# Fitting a minibinder to precorrin-2 dehydrogenase

A glutamate projects from a helix of bacterial precorrin-2 dehydrogenase, ringed by side chains from a 67-residue minibinder. All structures and outcomes here come from computation rather than experiment.

Target sequence: MAYFPAFLKLDNKKILIVGGGYIAYEKLDHLLDFTKDISVIALDLSDDMAKGIKNNNLSFEQRAYKVGDIKEYAVVIVAVDDIPLQAEIFAESKQYNCLCNSVDSVDYCDFIFPSYVKKDDLTIAISTSGASPAMAKHLRIYLQNLIPTGISEFLKEMKDLRRTLPKGKERMKMLDKKAEDYIKSWSNR

Starting binder: MRFDFGKDENFEDFIAFRELREAYYEARGYNGERSSSEEELQEFLRDNGLEDQLPAYYAFLERIRRR

This is the structural model for those sequences.
């Protein structure tokens, strides 16, 4: 099993979450760092999921999943503990242009949710391909603590310099040096 | 009604089977998240004469999973 690291562009893409329990909320909470174009279909909602839907003004239908519901969605998250349904939605996703993730069921996933650090324009995704979720967790914590609180301002400065300075090798070398020096300031090791 | 899951390259029989099962469950008030319960599935298969096709249906799902 091989996962290629890619960042998915979610602009104008619709996401469907099937299920309303704690695991559905966990996925919603992560996705909300990147998009609010998320719809939910569930029979029941946990308190956290209900609050998440309401506070973010998300589309919600209180009913069971029906064949065809993933039409027009670029991504489906199957967050119900119903293996036959996971298998059926995964198979259905191959009929439509829809990426499928079934929680806790690697056999019914086109992609995984990585551990990640997100600070404005900086995103670092971490995966051990299932070998060690504990290592992925602690690497995330380590990087969160390593990355200075000023990273957002530094990235804005770098972007502005790239936009306003004359294009060429001199700019390339200067920006490369500034980035190298900045990162060296994070740690002496 | 009979299905040919072995030659279902465009998913027509897969979708039709699921639509039939969903309509059957809806008419009986079965919970959607429990639509895959063994008792409800076996009842659906018996009432529609489809018991002998279940192995081919599962073989289709496994074939798609391995793609």
């Amino acid at each position: 099993m091989a996962y290629f690291p890619a960042f998915l562009k979610l602009d104008n893409k619709k996401i469907l979450i099937v299920g309303g329990g704690y695991i559905a909320y966990e996925k919603l909470d992560h996705l909300l760092d990147f998009t609010k174009d998320i719809s939910v279909i569930a029979l029941d909602l946990s308190d956290d999921m209900a609050k998440g839907i309401k506070n973010n003004n998300l589309s919600f239908e209180q009913r069971a999943y029906k064949v065809g519901d993933i039409k027009e969605y670029a991504v489906v998250i199957v967050a119900v503990d119903d293996i036959p349904l996971q298998a059926e939605i995964f198979a259905e996703s191959k009929q439509y242009n829809c990426l499928c993730n079934s929680v806790d069921s690697v056999d019914y996933c086109d992609f995984i949710f990585p551990s990640y650090v997100k600070k404005d324009d900086l995103t670092i995704a971490i995966s051990t391909s299932g070998a060690s979720p504990a290592m992925a967790k602690h690497l995330r914590i380590y990087l969160q603590n390593l990355i200075p609180t000023g990273i957002s301002e530094f990235l804005k400065e770098m972007k502005d310099l790239r936009r306003t300075l004359p294009k060429g090798k001199e700019r390339m070398k200067m920006l490369d040096k500034k980035a190298e020096d900045y990162i060296k300031s994070w740690s002496n090791r | 009604m009979r299905f040919d899951f072995g030659k279902d390259e465009n998913f027509e029989d897969f979708i039709a089977f699921r639509e039939l099962r969903e309509a059957y469950y809806e008419a009986r008030g079965y919970n959607g998240e429990r639509s895959s319960s063994e008792e409800e599935l076996q009842e659906f298969l018996r009432d529609n004469g489809l018991e002998d096709q279940l192995p081919a249906y599962y073989a289709f799902l496994e074939r798609i999973r391995r793609r």

That glutamate, target E88, meets binder R18 and R21 from helix 1 and Y57 from helix 3. Beside it lie target A91, E92, K94 and Q95, and a loop carrying V67. Each design is compared with the parent, the best binder so far.

## Helix 1 and the target helix

My guess is that N to S at position 10 leaves binding about the same. This binder loop residue only grazes target Q95, and serine makes no lasting contact. The parent stays.

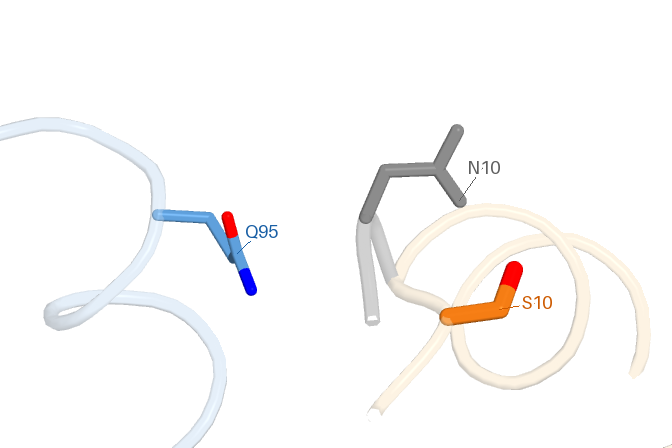
N to S at position 10 near target Q95, with the old side chain gray, the new one orange and target residues blue. Throughout, dashed lines are the polar contacts of just the one model drawn; the text goes by what most predictions agree on, which may be fewer bonds.

Were the binder to take on R to K at position 18, the predicted result would be a large loss of binding. Arginine rests against target V67 and forms salt bridges with E88 and E92, while the lysine design cannot be placed reliably. Lysine keeps the charge, but probably cannot span the glutamates as arginine's broad guanidinium group does.

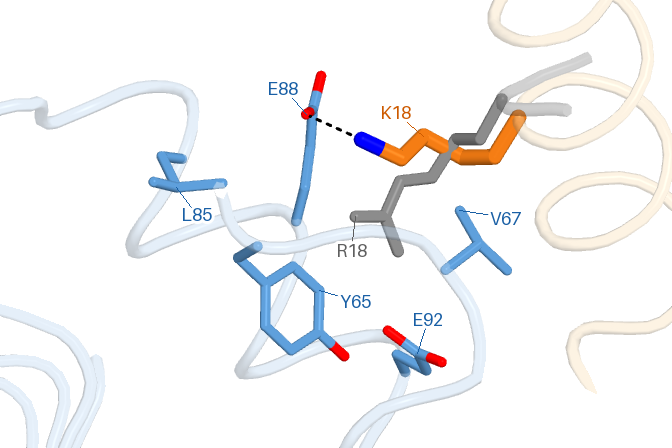
R to K at position 18, with target V67, E88 and E92.

Next come E to Y at position 22, E to Q at position 33 and Y to F at position 57; predicted binding deteriorates sharply. In the parent, binder E22 hydrogen-bonds to the backbone of target V67, E33 leans on target L43, and Y57 hydrogen-bonds to target E88. Phenylalanine lacks the hydroxyl for that bond, but no dependable model emerges and no single replacement can be blamed.

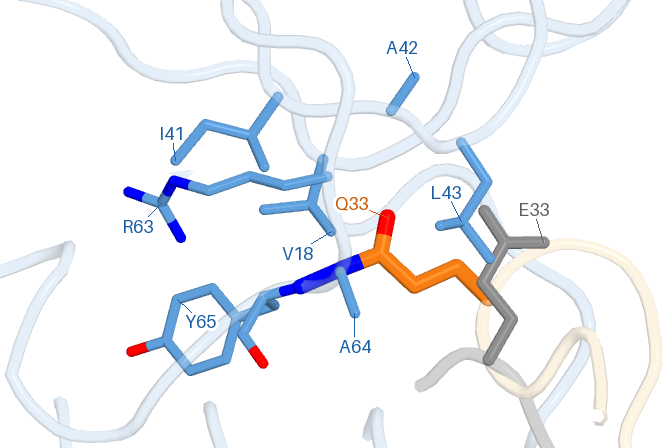
E to Q at position 33, with target A42, L43, A64 and Y65.

I expect I to N at position 15 to strengthen binding. Isoleucine lies against target V67, whereas asparagine hydrogen-bonds to target Q95, suggesting that a polar partner is worth more here. This design becomes the parent.

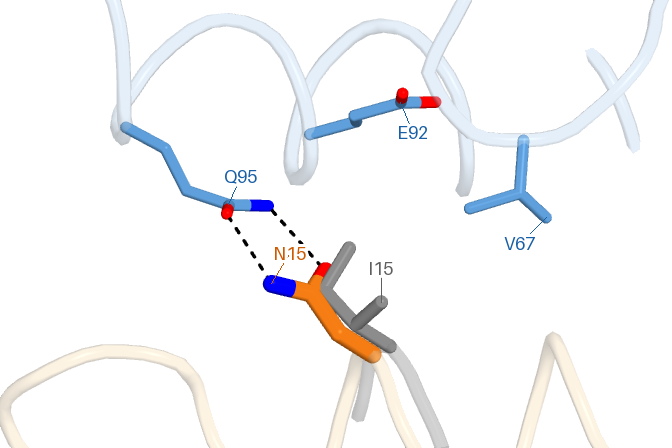
I to N at position 15, with target V67, E92 and Q95.

With N to A at position 15, R to K at position 18 and R to K at position 28, modelled binding would fall steeply. Binder R28 has no regular partner, but alanine cannot keep the hydrogen bond to target Q95, and the arginine bridging E88 and E92 is gone. The placement is uncertain.

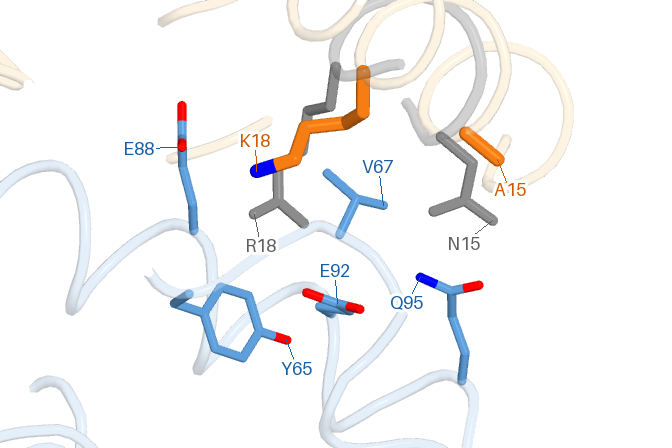
R to K at position 18 and N to A at position 15, overlaid on the parent's pose, with target E88, E92 and Q95.

For R to K at position 18 with L to I at position 61, predicted binding deteriorates. Lysine keeps the salt bridge to target E92 but loses the one to E88, supporting the idea that it cannot span them. On helix 3, position 61 shifts from target E88 to A87 and A91, and binder R65 picks up target F90.

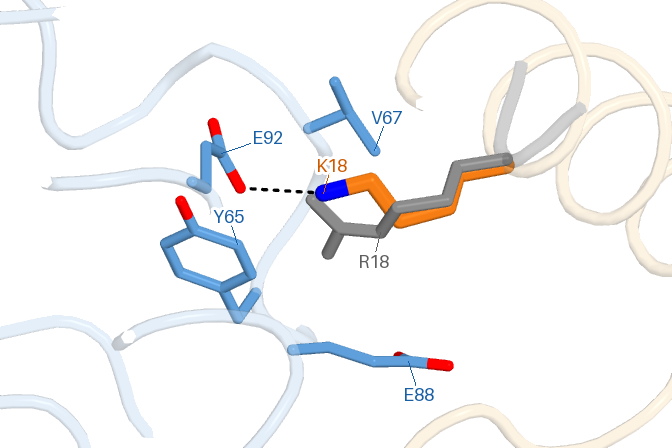
R to K at position 18, with target Y65, V67, E88 and E92.

My guess is that N to A at position 15 with R to K at position 18 greatly weakens binding. The side chains that engage target Q95, E88 and E92 are again replaced, and the model cannot settle the binder even with its R28 intact.

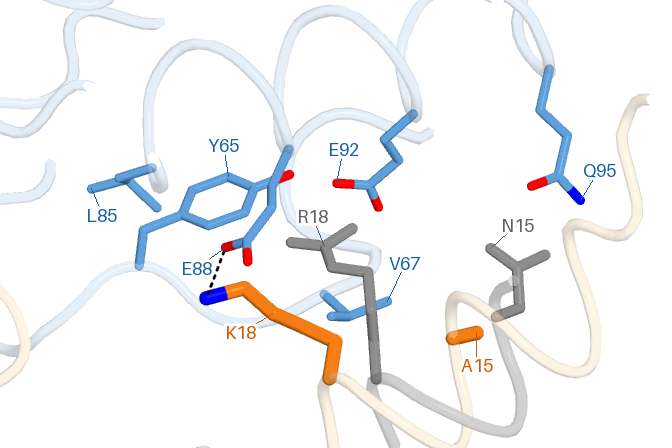
R to K at position 18 and N to A at position 15, with target V67, E88, E92 and Q95.

## Helix 1 and the binder loop

Were the binder to take on F to E at position 14, E to V at position 22 and E to D at position 33, the prediction would be far weaker binding. Binder F14 covers target A91 and E92, where glutamate may be repelled. Valine's side chain cannot hydrogen-bond to the target's V67 backbone, and aspartate keeps a negative charge near target D44. Lacking a trustworthy model, these reasons remain conjecture.

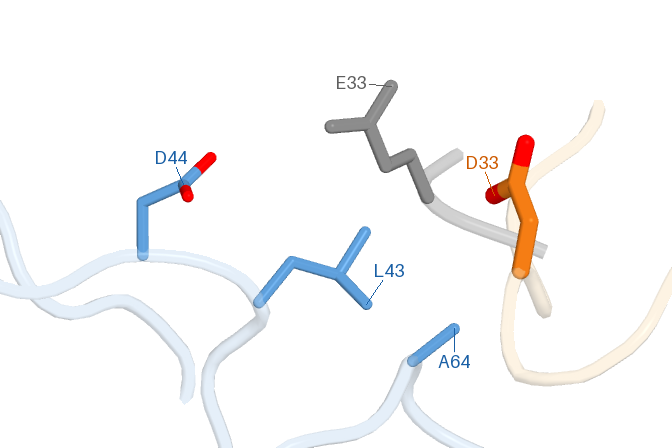
E to D at position 33, overlaid on the parent's pose, with target L43, D44 and A64.

For F to R at position 14, R to F at position 18 and S to F at position 35, computed binding drops heavily. Binder S35 reaches target D82 through a backbone hydrogen bond. Exchanging ring and charge on helix 1 plausibly spoils both the cover over target A91 and the bridge between E88 and E92, though no firm placement shows this.

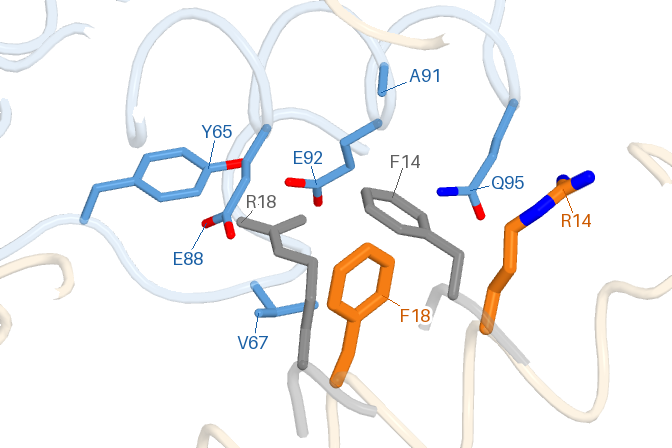
R to F at position 18 and F to R at position 14, overlaid on the parent's pose, with target E88, A91 and E92.

I expect R to K at position 18 with E to Y at position 33 to weaken binding. Tyrosine nestles among target V18, A42, L43, A64, Y65 and L85 and hydrogen-bonds to the L43 backbone. Lysine again loses target E88, however, so any benefit from the ring may be masked.

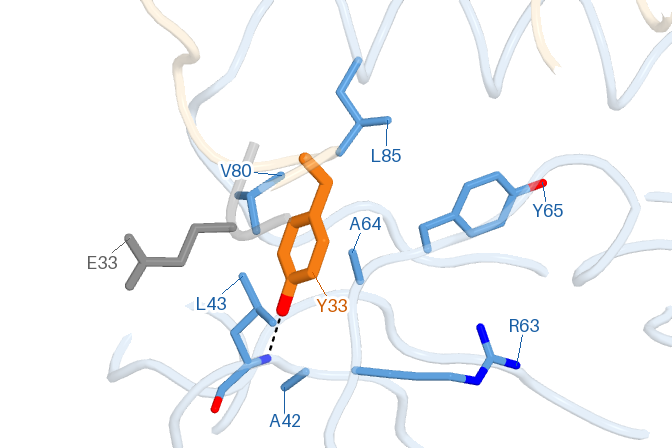
E to Y at position 33, with the parent overlaid on the new pose, beside target L43, A64, Y65 and L85.

With F to L at position 11 and R to H at position 18, predicted binding would suffer greatly. Binder F11 lies across target K94 and Q95, and leucine offers less surface. Histidine, short and mostly neutral, seems a poor partner for target E88 and E92. The complex is too uncertain to tell which matters.

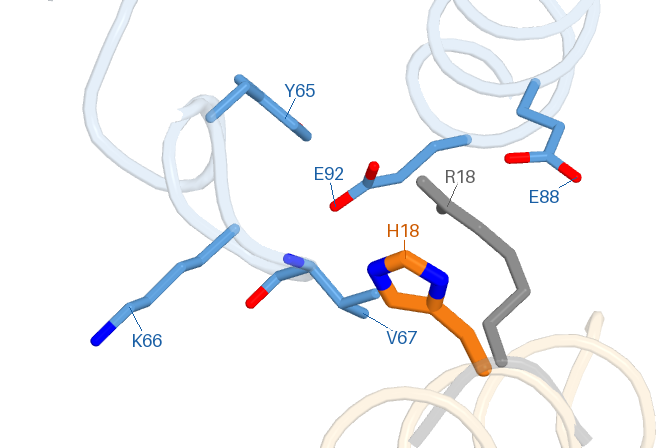
R to H at position 18, overlaid on the parent's pose, with target V67, E88 and E92.

For L to F at position 20, predicted binding deteriorates severely, leaving no reliable placement. Binder L20 has no lasting target partner, so the contacts offer no explanation. The larger ring may disturb the binder's own fold.

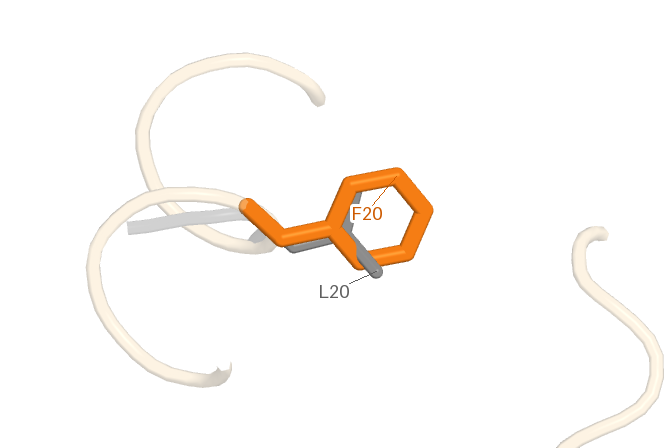
L to F at position 20, overlaid on the parent's pose, with no target residue near enough to draw.

## The target loops

My guess is that E to K at position 19 with E to L at position 33 strengthens binding. Position 19 touches target V67 before and after. Position 33 moves from target L43 to V67 and no longer holds a negative charge beside D44. Less repulsion and a hydrophobic partner may help, though the credit cannot be divided. Both replacements enter the parent.

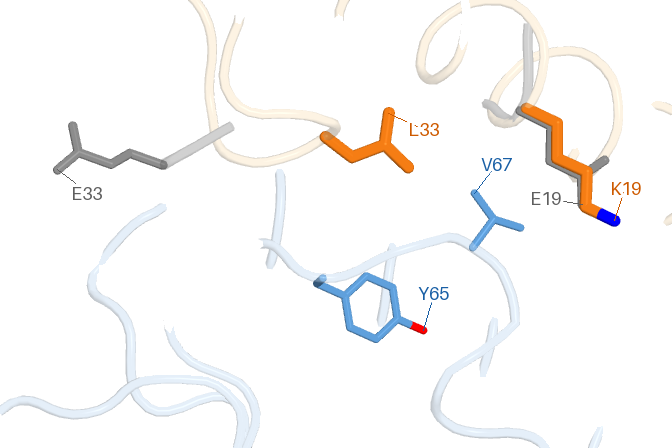
E to L at position 33 and E to K at position 19, with the parent overlaid on the new pose, beside target Y65 and V67.

Were the binder to take on R to N at position 34, P to E at position 55 and I to L at position 64, predicted binding would improve. Asparagine keeps arginine's contact with target L43, adds A64 and hydrogen-bonds to the Y65 backbone. Position 55 stays off the interface, and position 64 keeps target A91 but leaves K94.

Binder L33 also spreads onto target Y65 and K66, and binder N15 reaches V67, while binder S35 loses its bond to D82. A closer fit between the loops may explain the gain. These replacements are carried forward together.

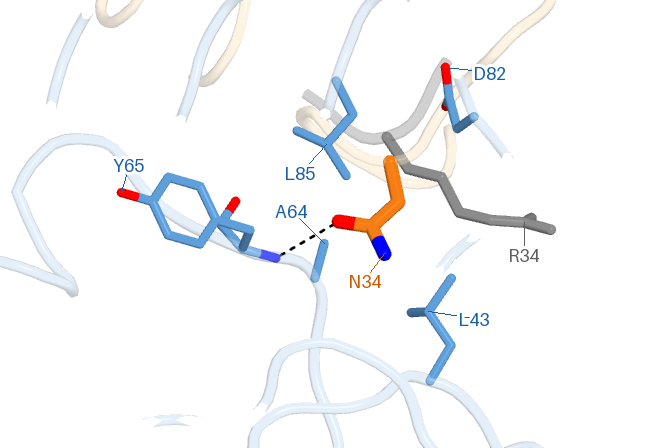
R to N at position 34, with target L43, A64 and Y65.

For S to Y at position 36, modelled binding deteriorates. Serine skims target D82 and tyrosine merely brushes P84 and E88, so the contacts say little about why. The parent stays.

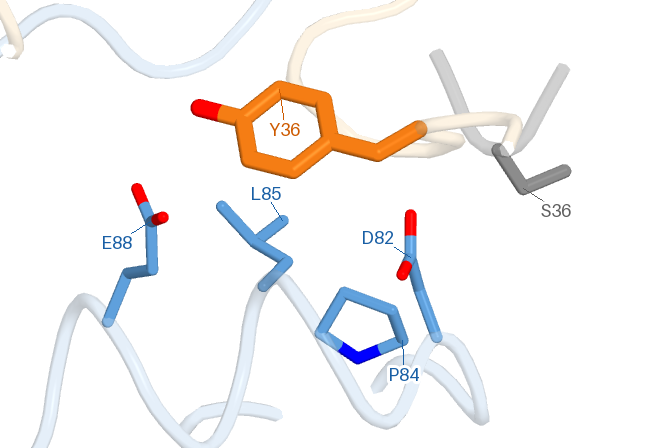
S to Y at position 36, with target D82, P84 and E88.

## The whole interface

The best design carries N15, K19, L33, N34, E55 and L64. Its interface is modelled with confidence, and it is predicted to bind far better than the start.

Final binder: MRFDFGKDENFEDFNAFRKLREAYYEARGYNGLNSSSEEELQEFLRDNGLEDQLEAYYAFLERLRRR

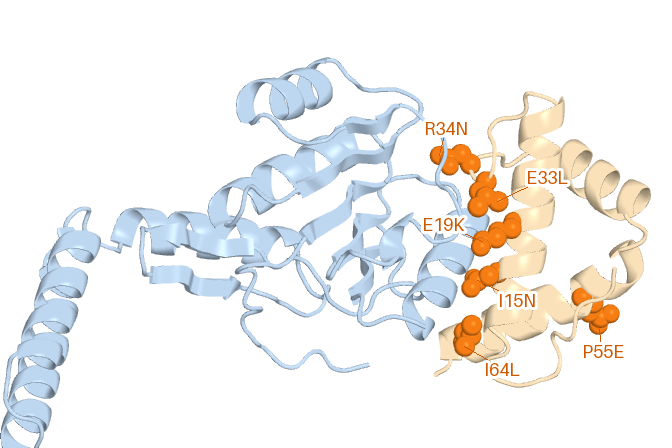
The final complex, with the target pale blue, the binder pale orange and the changed side chains as orange spheres.

The predictions favor arginine at binder position 18, bridging target E88 and E92, with binder R21 and Y57 also engaging E88. They favor asparagine at position 15, facing target Q95. Binder F11 and F14 cover the target helix from A91 to Q95, and binder R65 pairs with target D107, though none is tested alone.

Along the target's Y65 to V67 loop, the favored combination is hydrophobic leucine at position 33, lysine at 19, and backbone-binding polar groups from E22 and N34. The predictions argue against replacing R18, even with lysine, against phenylalanine at 20 or tyrosine at 36, and, more tentatively, against an acidic side chain near target D44.